Mutating an antibody Fv against a Streptomyces beta/gamma crystallin 'Greek key' domain-containing protein

Target sequence: MKNLRKALAVAVAAAALCTTFATPAHAGRGSFAYRVDGWFEVFEIHDPEDGRCYNTLLGEAHGPANHTDRVAVLHRGTDCHDGAIVTFVEPGQWAPDHFGSVRFLVR

Starting Fv, with heavy and light chains each numbered sequentially: VH: QVQLVQSGAEVKKPGASVKVSCKASGYTLTDLLLHWVRQAPGQGLEWMGNILINEYYINYAEKFKNRVTMTRDTSISTAYMELSRLRSDDTAVYYCARMRRGDKDYYWGQGTLVTVSS VL: DIVMTQSPLSLPVTPGEPASISCRSSQNLVDPFGDNFVEWYLQKPGQSPQLLIYKASNRVSGVPDRFSGSGSGTDFTLKISRVEAEDVGVYYCFQSLQSPKTFGQGTKVEIK

Here is the predicted structure of the unmutated complex.
Amino acid sequence: MKNLRKALAVAVAAAALCTTFATPAHAGRGSFAYRVDGWFEVFEIHDPEDGRCYNTLLGEAHGPANHTDRVAVLHRGTDCHDGAIVTFVEPGQWAPDHFGSVRFLVR
Amino acid sequence: QVQLVQSGAEVKKPGASVKVSCKASGYTLTDLLLHWVRQAPGQGLEWMGNILINEYYINYAEKFKNRVTMTRDTSISTAYMELSRLRSDDTAVYYCARMRRGDKDYYWGQGTLVTVSS
Amino acid sequence: DIVMTQSPLSLPVTPGEPASISCRSSQNLVDPFGDNFVEWYLQKPGQSPQLLIYKASNRVSGVPDRFSGSGSGTDFTLKISRVEAEDVGVYYCFQSLQSPKTFGQGTKVEIK
Repeated sequence: MKNLRKALAVAVAAAALCTTFATPAHAGRGSFAYRVDGWFEVFEIHDPEDGRCYNTLLGEAHGPANHTDRVAVLHRGTDCHDGAIVTFVEPGQWAPDHFGSVRFLVR
Repeated sequence: QVQLVQSGAEVKKPGASVKVSCKASGYTLTDLLLHWVRQAPGQGLEWMGNILINEYYINYAEKFKNRVTMTRDTSISTAYMELSRLRSDDTAVYYCARMRRGDKDYYWGQGTLVTVSS
Repeated sequence: DIVMTQSPLSLPVTPGEPASISCRSSQNLVDPFGDNFVEWYLQKPGQSPQLLIYKASNRVSGVPDRFSGSGSGTDFTLKISRVEAEDVGVYYCFQSLQSPKTFGQGTKVEIK
């Protein structure tokens, strides 16, 4: 029995498993990497869906490197609240900032 | 002290699937990043993917993406790697290795030999 | 994918002499903070791999100081100042910056 789900926003959102789900026409290419204090490795968001909010794993993150083709908008706290924008990170750039969520702008 | 104990060796035929387990003894399986790495006889190490146990975060190497599934059962502190549609060149020792927040080293399982022969 | 290329692939050594292993990556592995996401592993015969060096130059606790790592960006080196018999095995470099994580081919160090 397959726990995979096919859904534009829902499959991206939360399903522990992803179905074979064609990359939405409105998604970036590449990876967005960030650090979380106390962790040895960087964490990655691959091919981020435009406009979708991504909460950072395991708490507050810092030091993102944007290897996607989209502008990343860093937010303080979770859920990308409008009043909590920290900064914008252009494709190919990085920021020293701490953040709790990120969304990616449409090209 | 902290050990990962993997399931025993398996012999499989081409086309079958194998599910290797990796059990963390003495600890609750929380905030754990677990890697799966394999090594064919006489060959080098090959990363297959990783999974974060407490949150949805899974990366598969593209080579295995359509044949590998990484899962876990936190109630018994066990993670799994399942590889389907086995071929003879999938014969290898399969390792799990884990890291937790604050660790500066990985804890490696003992390895599981999977032999695929017709 | 980031390709890690080791040189040499076989390295016979005389005990007490230095050894040097090179690893080149197909892409820059330094992050904006100056950390290089390169690890060095030793796999002794019949054993699981063990981490020696992380972030290019940091020794794991308990690793003898005769092991040192250096390099930045795309070129990395592991050095053993005086090889001992217990140092035999296969050495792998590994990049942990980007999925898929990738190993070099391995360098077999053996006593000649």

All structures and binding effects described here came from computation, not from measurement.

Mutant 1. Heavy M99W was predicted to be strongly unfavorable for binding. Met99, in CDR-H3, had rested against target Trp39 and Phe40, whereas the tryptophan only grazed Trp39 and Glu41. Heavy Tyr106 also lost its hydrogen bond to target Glu41. The rigid indole probably could not settle where the flexible methionine had fitted. The starting design remained the parent sequence.

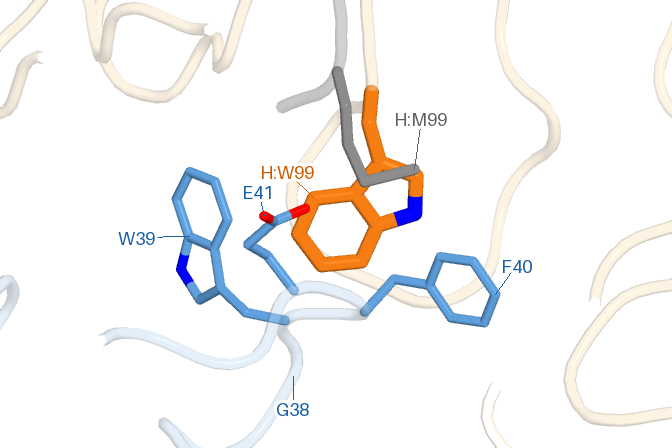
Heavy M99W beside target Trp39, Phe40 and Glu41, with the old side chain in gray, the new one in orange and target residues in blue. Only one of the repeated predictions is pictured each time, with dashes for its possible hydrogen bonds; a bond that most other predictions lack is treated as absent in the text.

Mutant 2. For the light Q98R mutant, predicted binding stayed about the same. Gln98 in CDR-L3 had hardly reached target Glu44. Arginine formed a salt bridge with it, hydrogen-bonded to target Ser31 and lay against His67. Heavy Asn59 gained a hydrogen bond to target His46, while light Phe33 lost contact with target Arg35. The added polar contacts brought no net benefit, and the mutation was not kept.

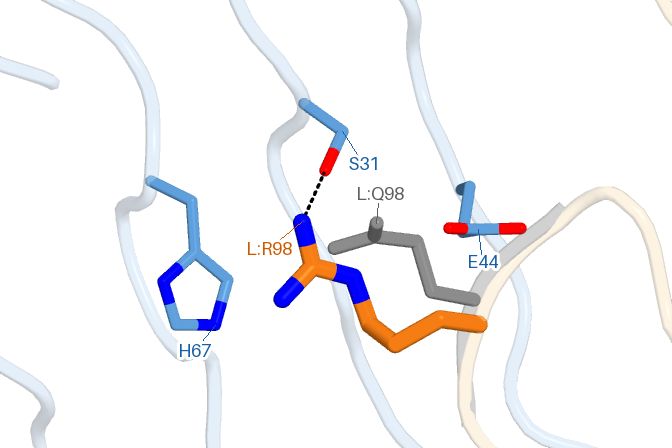
Light Q98R with target Ser31, Glu44 and His67.

Mutant 3. Put simply, light S99R left the binder's modelled grip about as it was. Ser99 in CDR-L3 had hydrogen-bonded to target Glu44 through both backbone and side chain. Arginine kept the backbone bond but turned its side-chain bonding to target His46, and heavy Tyr106 lost its bond to target Glu41. The exchanges appeared to balance, so the parent sequence stood.

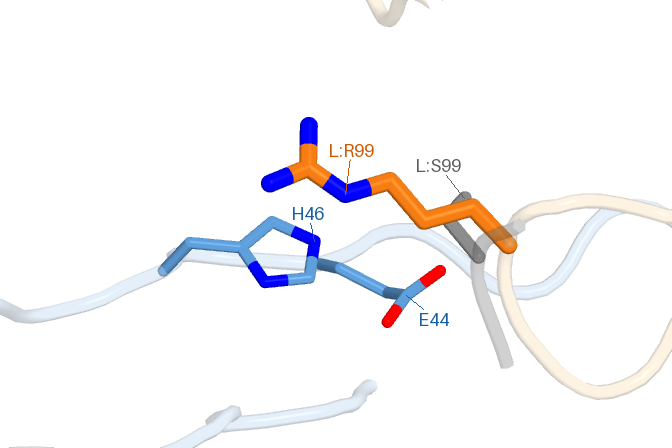
Light S99R with target Glu44 and His46.

Mutant 4. Combining heavy L33Y, light F33L and light L97K was harmful to predicted binding. In CDR-H1, Leu33 had touched target Trp39 and Glu41; tyrosine instead met Glu41 and Phe43 and bonded to the Glu44 backbone. The pose shifted, and despite some new contacts elsewhere, heavy Tyr57 lost its own hold on Phe43 and that backbone. In CDR-L1, the smaller Leu33 kept target Arg35 and Trp94 but gave up His62 and Gly63, while light Lys97 remained peripheral. The heavy-chain tyrosine may have displaced an existing contact, but no mutation could be blamed individually. All were dropped.

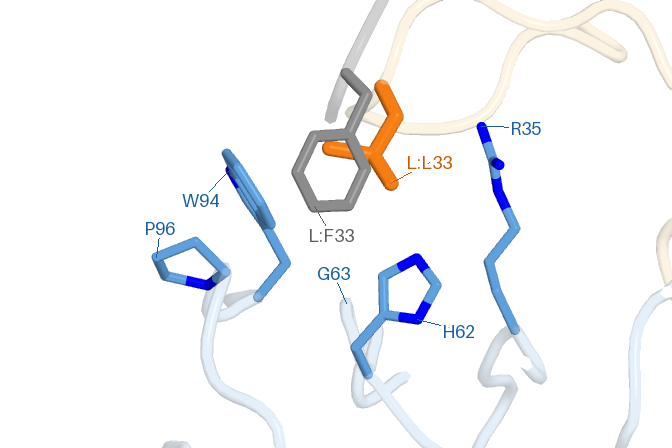
Light F33L with target Arg35, His62, Gly63 and Trp94.

Mutant 5. In the model, light F37D made the binder far less sticky toward the target. Phe37 in CDR-L1 had lain against target Val42. The mutant gave no reliable bound arrangement, so its contacts could not be read. A short, charged side chain was plausibly a poor substitute for a ring next to a hydrophobic residue. Phe37 was retained.

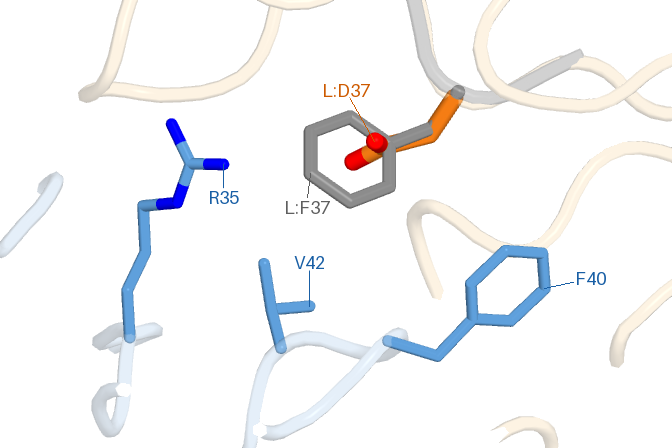
Light F37D, laid onto the earlier design's pose, with target Arg35, Phe40 and Val42.

Mutant 6. By the model's reckoning, the light S99T mutant bound about as well as the parent sequence. Threonine preserved serine's hydrogen bonds to target Glu44 and added contact with His46. Light Lys101 gained a salt bridge to target Glu44, and heavy Asp31 met target Trp39. Serine, threonine and arginine all supplied the same backbone bond, which may explain the tolerance here. Ser99 stayed.

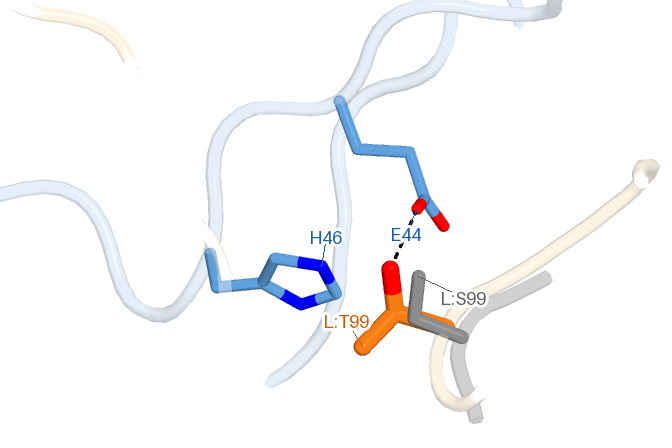
Light S99T with target Glu44 and His46.

Mutant 7. Light D31S was computed to be unfavorable. Asp31 in CDR-L1 had formed a salt bridge with target Arg35, and serine made no lasting contact in its place. Neighboring light Phe33 also left Arg35 and picked up target Pro96. This suggested that the negative charge helped hold the loop against the arginine. The mutation was discarded.

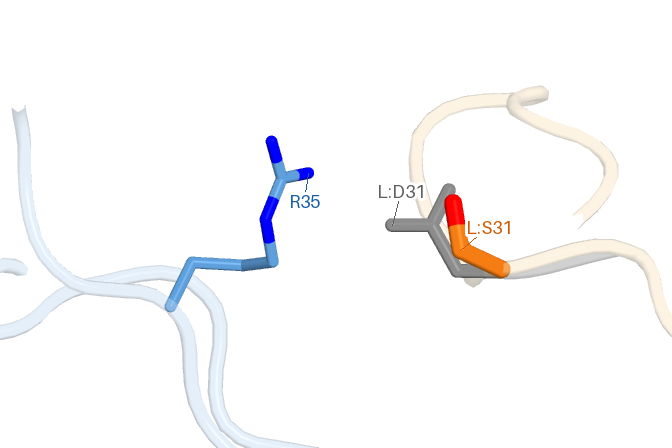
Light D31S with target Arg35.

Mutant 8. For the heavy M99R mutant, predicted binding improved. Methionine had offered only nonpolar contact with target Trp39 and Phe40. Arginine lay along target Glu41, formed a salt bridge with it and hydrogen-bonded to the Phe40 backbone. Heavy Lys104 replaced heavy Tyr106 against Phe40. Unlike tryptophan, arginine was slender and flexible, and its charged tip probably satisfied polar groups that methionine could not. This mutant became the parent sequence.

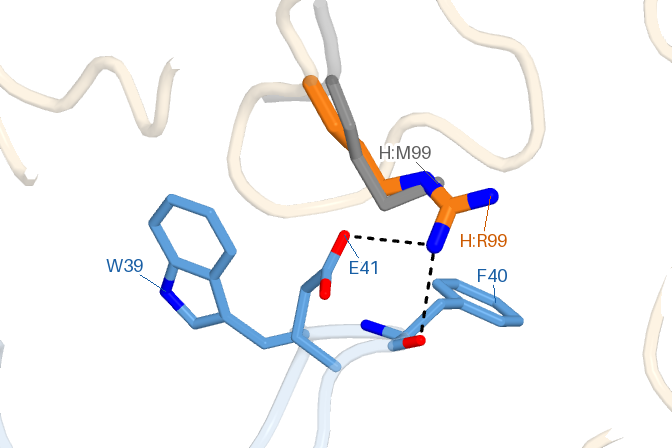
Heavy M99R with target Trp39, Phe40 and Glu41.

Mutant 9. Heavy R101F was expected to make the binder hold the target much less tightly. In the parent sequence, Arg101 of CDR-H3 lay over target Gly38 and Trp39 and hydrogen-bonded to the backbones of Asp37 and Leu58. Phenylalanine kept the nonpolar contacts but had no side-chain donor for those bonds. Heavy Asn59 also lost a bond to target Glu44. Covering the surface was apparently not enough, and Arg101 was kept.

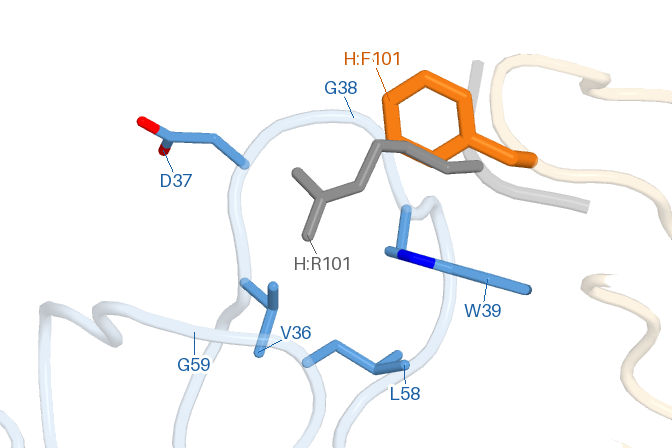
Heavy R101F with target Asp37, Gly38, Trp39 and Leu58.

Mutant 10. For computed binding, heavy R101I was very harmful. Isoleucine likewise touched target Gly38 and Trp39 without arginine's bonds to the backbone. In addition, heavy Leu33 came away from target Phe43, and heavy Glu55 from target Leu57 and Leu58. An aliphatic group served no better than a ring, which pointed to the missing hydrogen bonds as the shared problem. The parent sequence was unchanged.

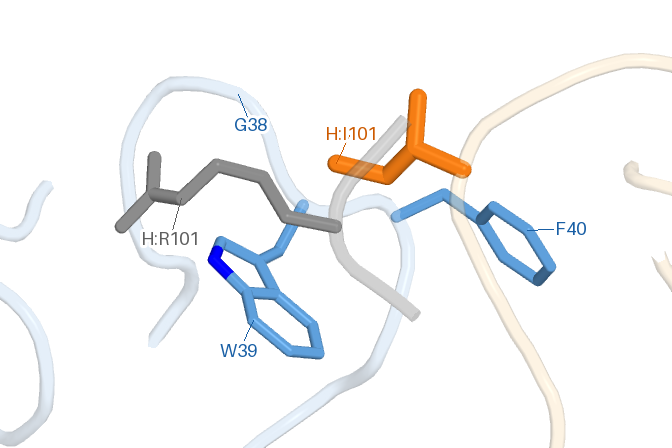
Heavy R101I, with the old binder laid onto the new pose, beside target Gly38, Trp39 and Phe40.

Mutant 11. Heavy R99Y rendered the modelled binder far less adherent. Tyrosine contacted target Trp39 and Phe40, much as methionine had, but gave up the salt bridge to Glu41 and the bond to the Phe40 backbone. Heavy Tyr57 lost target Leu57 as well. Together with the tryptophan result, this suggested that the site suited a flexible, positive side chain and not an aromatic one. Arg99 stayed.

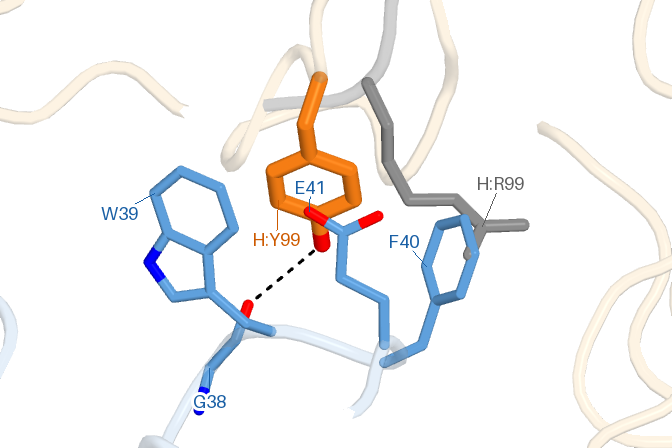
Heavy R99Y with target Trp39, Phe40 and Glu41.

Mutant 12. The model rated the light K101V mutant a far weaker binder than the parent sequence. Lys101 in CDR-L3 had only skimmed target Glu41 and Val42, and valine made no persistent contact. Such a small direct change did not explain the outcome. However, heavy Arg99 lost its bond to the target Phe40 backbone and heavy Asn59 its bond to target Glu44, so the lysine may have supported the interface indirectly. It was retained.

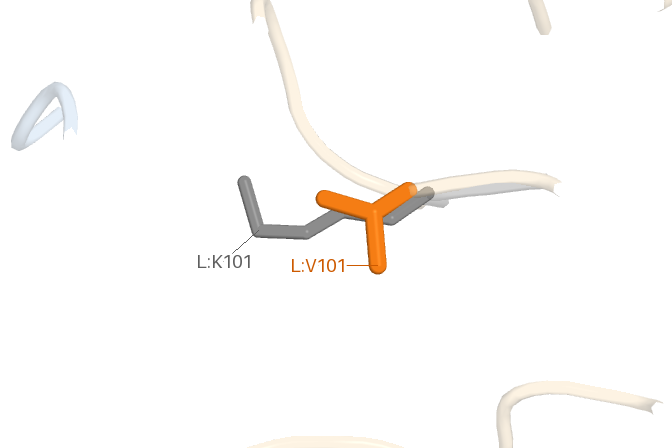
Light K101V, with the old binder laid onto the new pose and no target residue near enough to be drawn.

Mutant 13. Light F37W was favorable in the prediction. In the parent sequence, Phe37 touched target Arg35 and Val42. Tryptophan kept both and extended to Phe40 and Glu41, although heavy Leu52 and Tyr57 lost contact with target Leu57. The broader ring probably filled the space beside this target loop more completely, consistent with the large loss seen with small, charged aspartate. F37W joined heavy M99R in the new parent sequence.

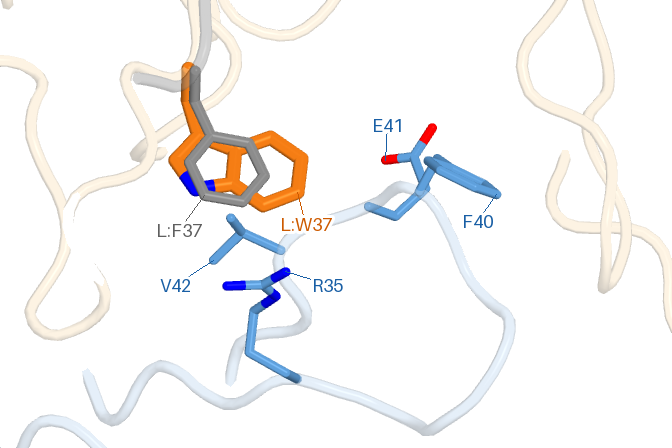
Light F37W with target Arg35, Phe40, Glu41 and Val42.

Mutant 14. With heavy R99Y, heavy D103Q and light Q98T together, predicted binding deteriorated sharply. Tyr99 lost arginine's salt bridge and backbone bond and only brushed target Trp39 and Glu41. Heavy Tyr106 switched its hydrogen bond from target Glu41 to the Phe40 backbone, and light Lys101 paired with Glu41. Heavy position 103 and light position 98 stayed marginal, near target Phe40 and Glu44 respectively. R99Y alone had been very damaging in mutant 11, making it the likeliest cause. None was carried forward.

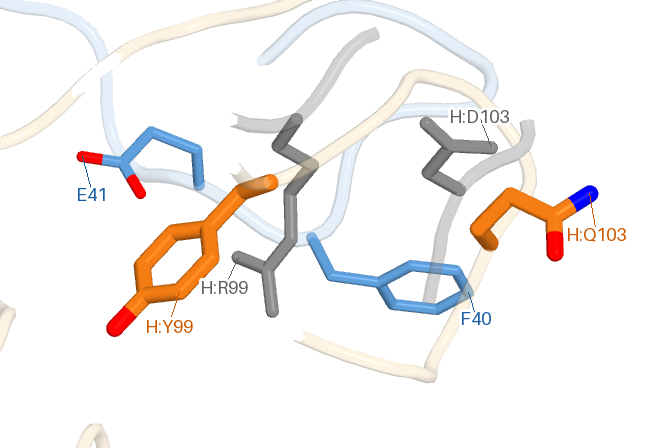
Heavy R99Y and D103Q with target Phe40 and Glu41.

Mutant 15. In short, heavy Y57K, heavy N59Q and light S96L loosened the binder's predicted hold. Tyr57 in CDR-H2 had leaned on target Phe43 and bonded to the Glu44 backbone, whereas lysine merely approached target Asn55. Heavy Gln59 and light Leu96 made firmer contact than their predecessors, with target His46 and Glu41 respectively. Heavy Arg101 gained a salt bridge to target Glu60, and heavy Leu52 lost target Leu58. Removal of the tyrosine was a plausible cause, though it was not tested alone. The set was rejected.

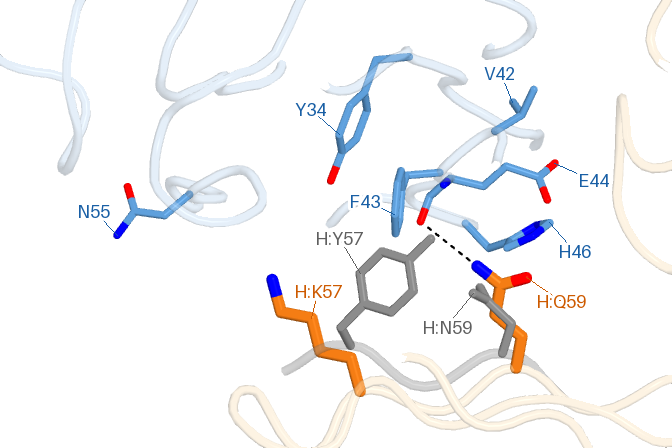
Heavy Y57K and N59Q with target Phe43, Glu44, His46 and Asn55.

Mutant 16. The combination of heavy D31N, light P32F and light Q98N was detrimental to modelled binding. Light Phe32 in CDR-L1 kept proline's contact with target Trp94 and added Ala65. Heavy Asn31 stayed at the fringe near target Trp39 and Leu58, as did light Asn98 near target Glu44. The contacts did not account for the decline; losing proline's constraint on the loop was only a possibility. The parent sequence stood.

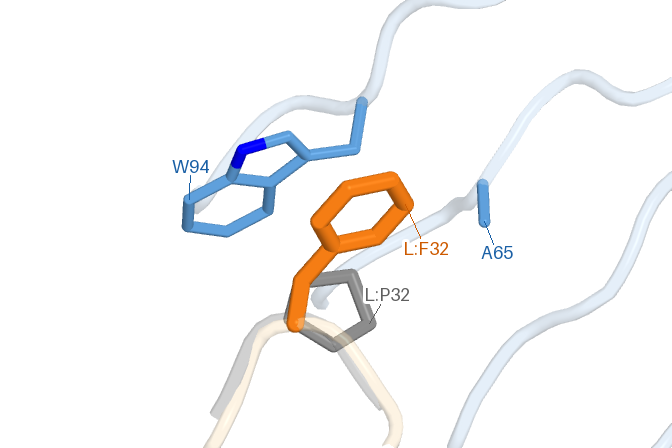
Light P32F with target Ala65 and Trp94.

Mutant 17. In the calculation, heavy R101S left the binder much less able to cling to the target. Serine touched target Trp39 and bonded to the Gly38 backbone, but did not reach the Asp37 and Leu58 backbones as arginine had. Heavy Tyr57 regained target Leu57, while light Phe33 lost target His62. Since a short polar residue fared poorly like the hydrophobic ones, the position seemed to need length and hydrogen-bond donors together. Arg101 remained.

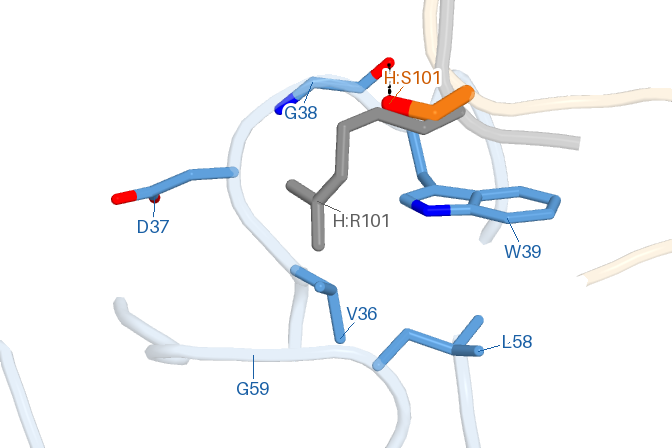
Heavy R101S with target Asp37, Gly38, Trp39 and Leu58.

Mutant 18. By the model's estimate, the mutant carrying heavy E55K, heavy K104P and light F33E was a stronger binder than the parent sequence. Light Phe33 had lain against target Arg35, His62, Gly63 and Trp94. Glutamate kept Trp94, formed a salt bridge with Arg35 and hydrogen-bonded to His62. In CDR-H2, Glu55 had lacked a stable partner, whereas Lys55 rested on target Leu57, which heavy Leu52 and Tyr57 also contacted again. Heavy Pro104 kept the lysine's contact with target Phe40. Better charge pairing and renewed packing could both have helped, but their shares could not be separated. All three mutations were kept.

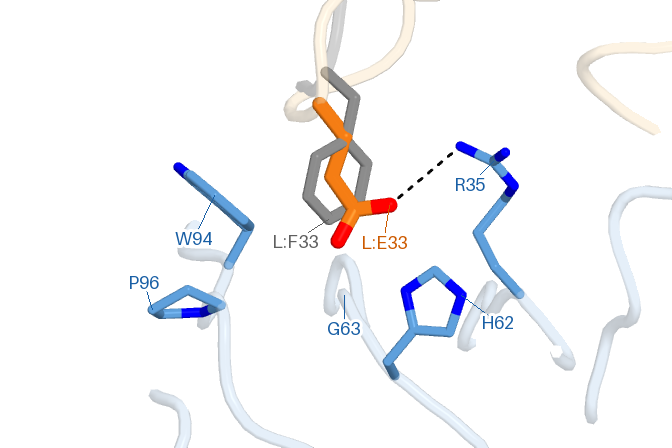
Light F33E with target Arg35, His62, Gly63 and Trp94.

The best design overall was mutant 18, which carried heavy E55K, M99R and K104P and light F33E and F37W. It was predicted to bind far better than the starting design, with a confidently modelled interface.

Final sequence: VH: QVQLVQSGAEVKKPGASVKVSCKASGYTLTDLLLHWVRQAPGQGLEWMGNILINKYYINYAEKFKNRVTMTRDTSISTAYMELSRLRSDDTAVYYCARRRRGDPDYYWGQGTLVTVSS VL: DIVMTQSPLSLPVTPGEPASISCRSSQNLVDPEGDNWVEWYLQKPGQSPQLLIYKASNRVSGVPDRFSGSGSGTDFTLKISRVEAEDVGVYYCFQSLQSPKTFGQGTKVEIK

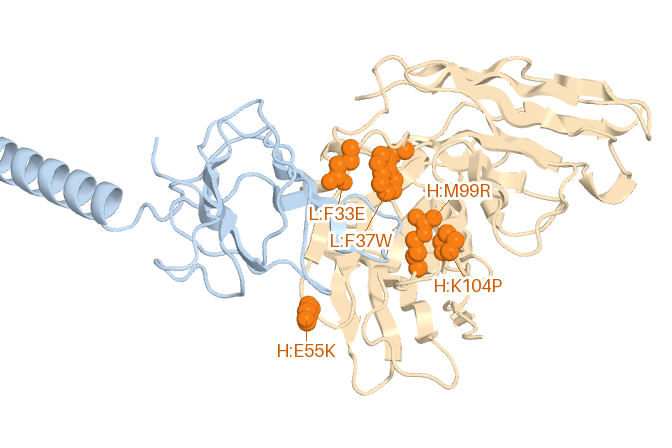
The final complex, with the target in pale blue, the binder in pale orange and side chains that differ from the start as orange spheres.

The predictions favored a binder built around the target stretch from Asp37 to Glu44, with arginines at heavy positions 99 and 101. Arg99 paired with target Glu41, supported by hydrogen bonds from heavy His35 and Tyr106. Arg101 covered target Gly38 and Trp39 while bonding to the Asp37 backbone. A large aromatic at light position 37, with tryptophan preferred, spanned target Arg35 and Phe40 through Val42.

On one flank, the predictions favored acidic residues around target Arg35: light Asp31, Asp35 and, as part of a combined change, Glu33. On the other, the best design met target Phe43 and Leu57 with hydrophobic surface from heavy Leu33, Leu52 and Tyr57, although the evidence for those positions was less direct. Light positions 98 and 99, near target Glu44, tolerated the single polar substitutions tried but gained nothing from them.

The changes to avoid, on these predictions, were aromatics at heavy position 99, hydrophobic or short side chains at heavy position 101, aspartate at light position 37, loss of the charge at light position 31, and valine in place of light Lys101, a residue that mattered despite making little direct contact.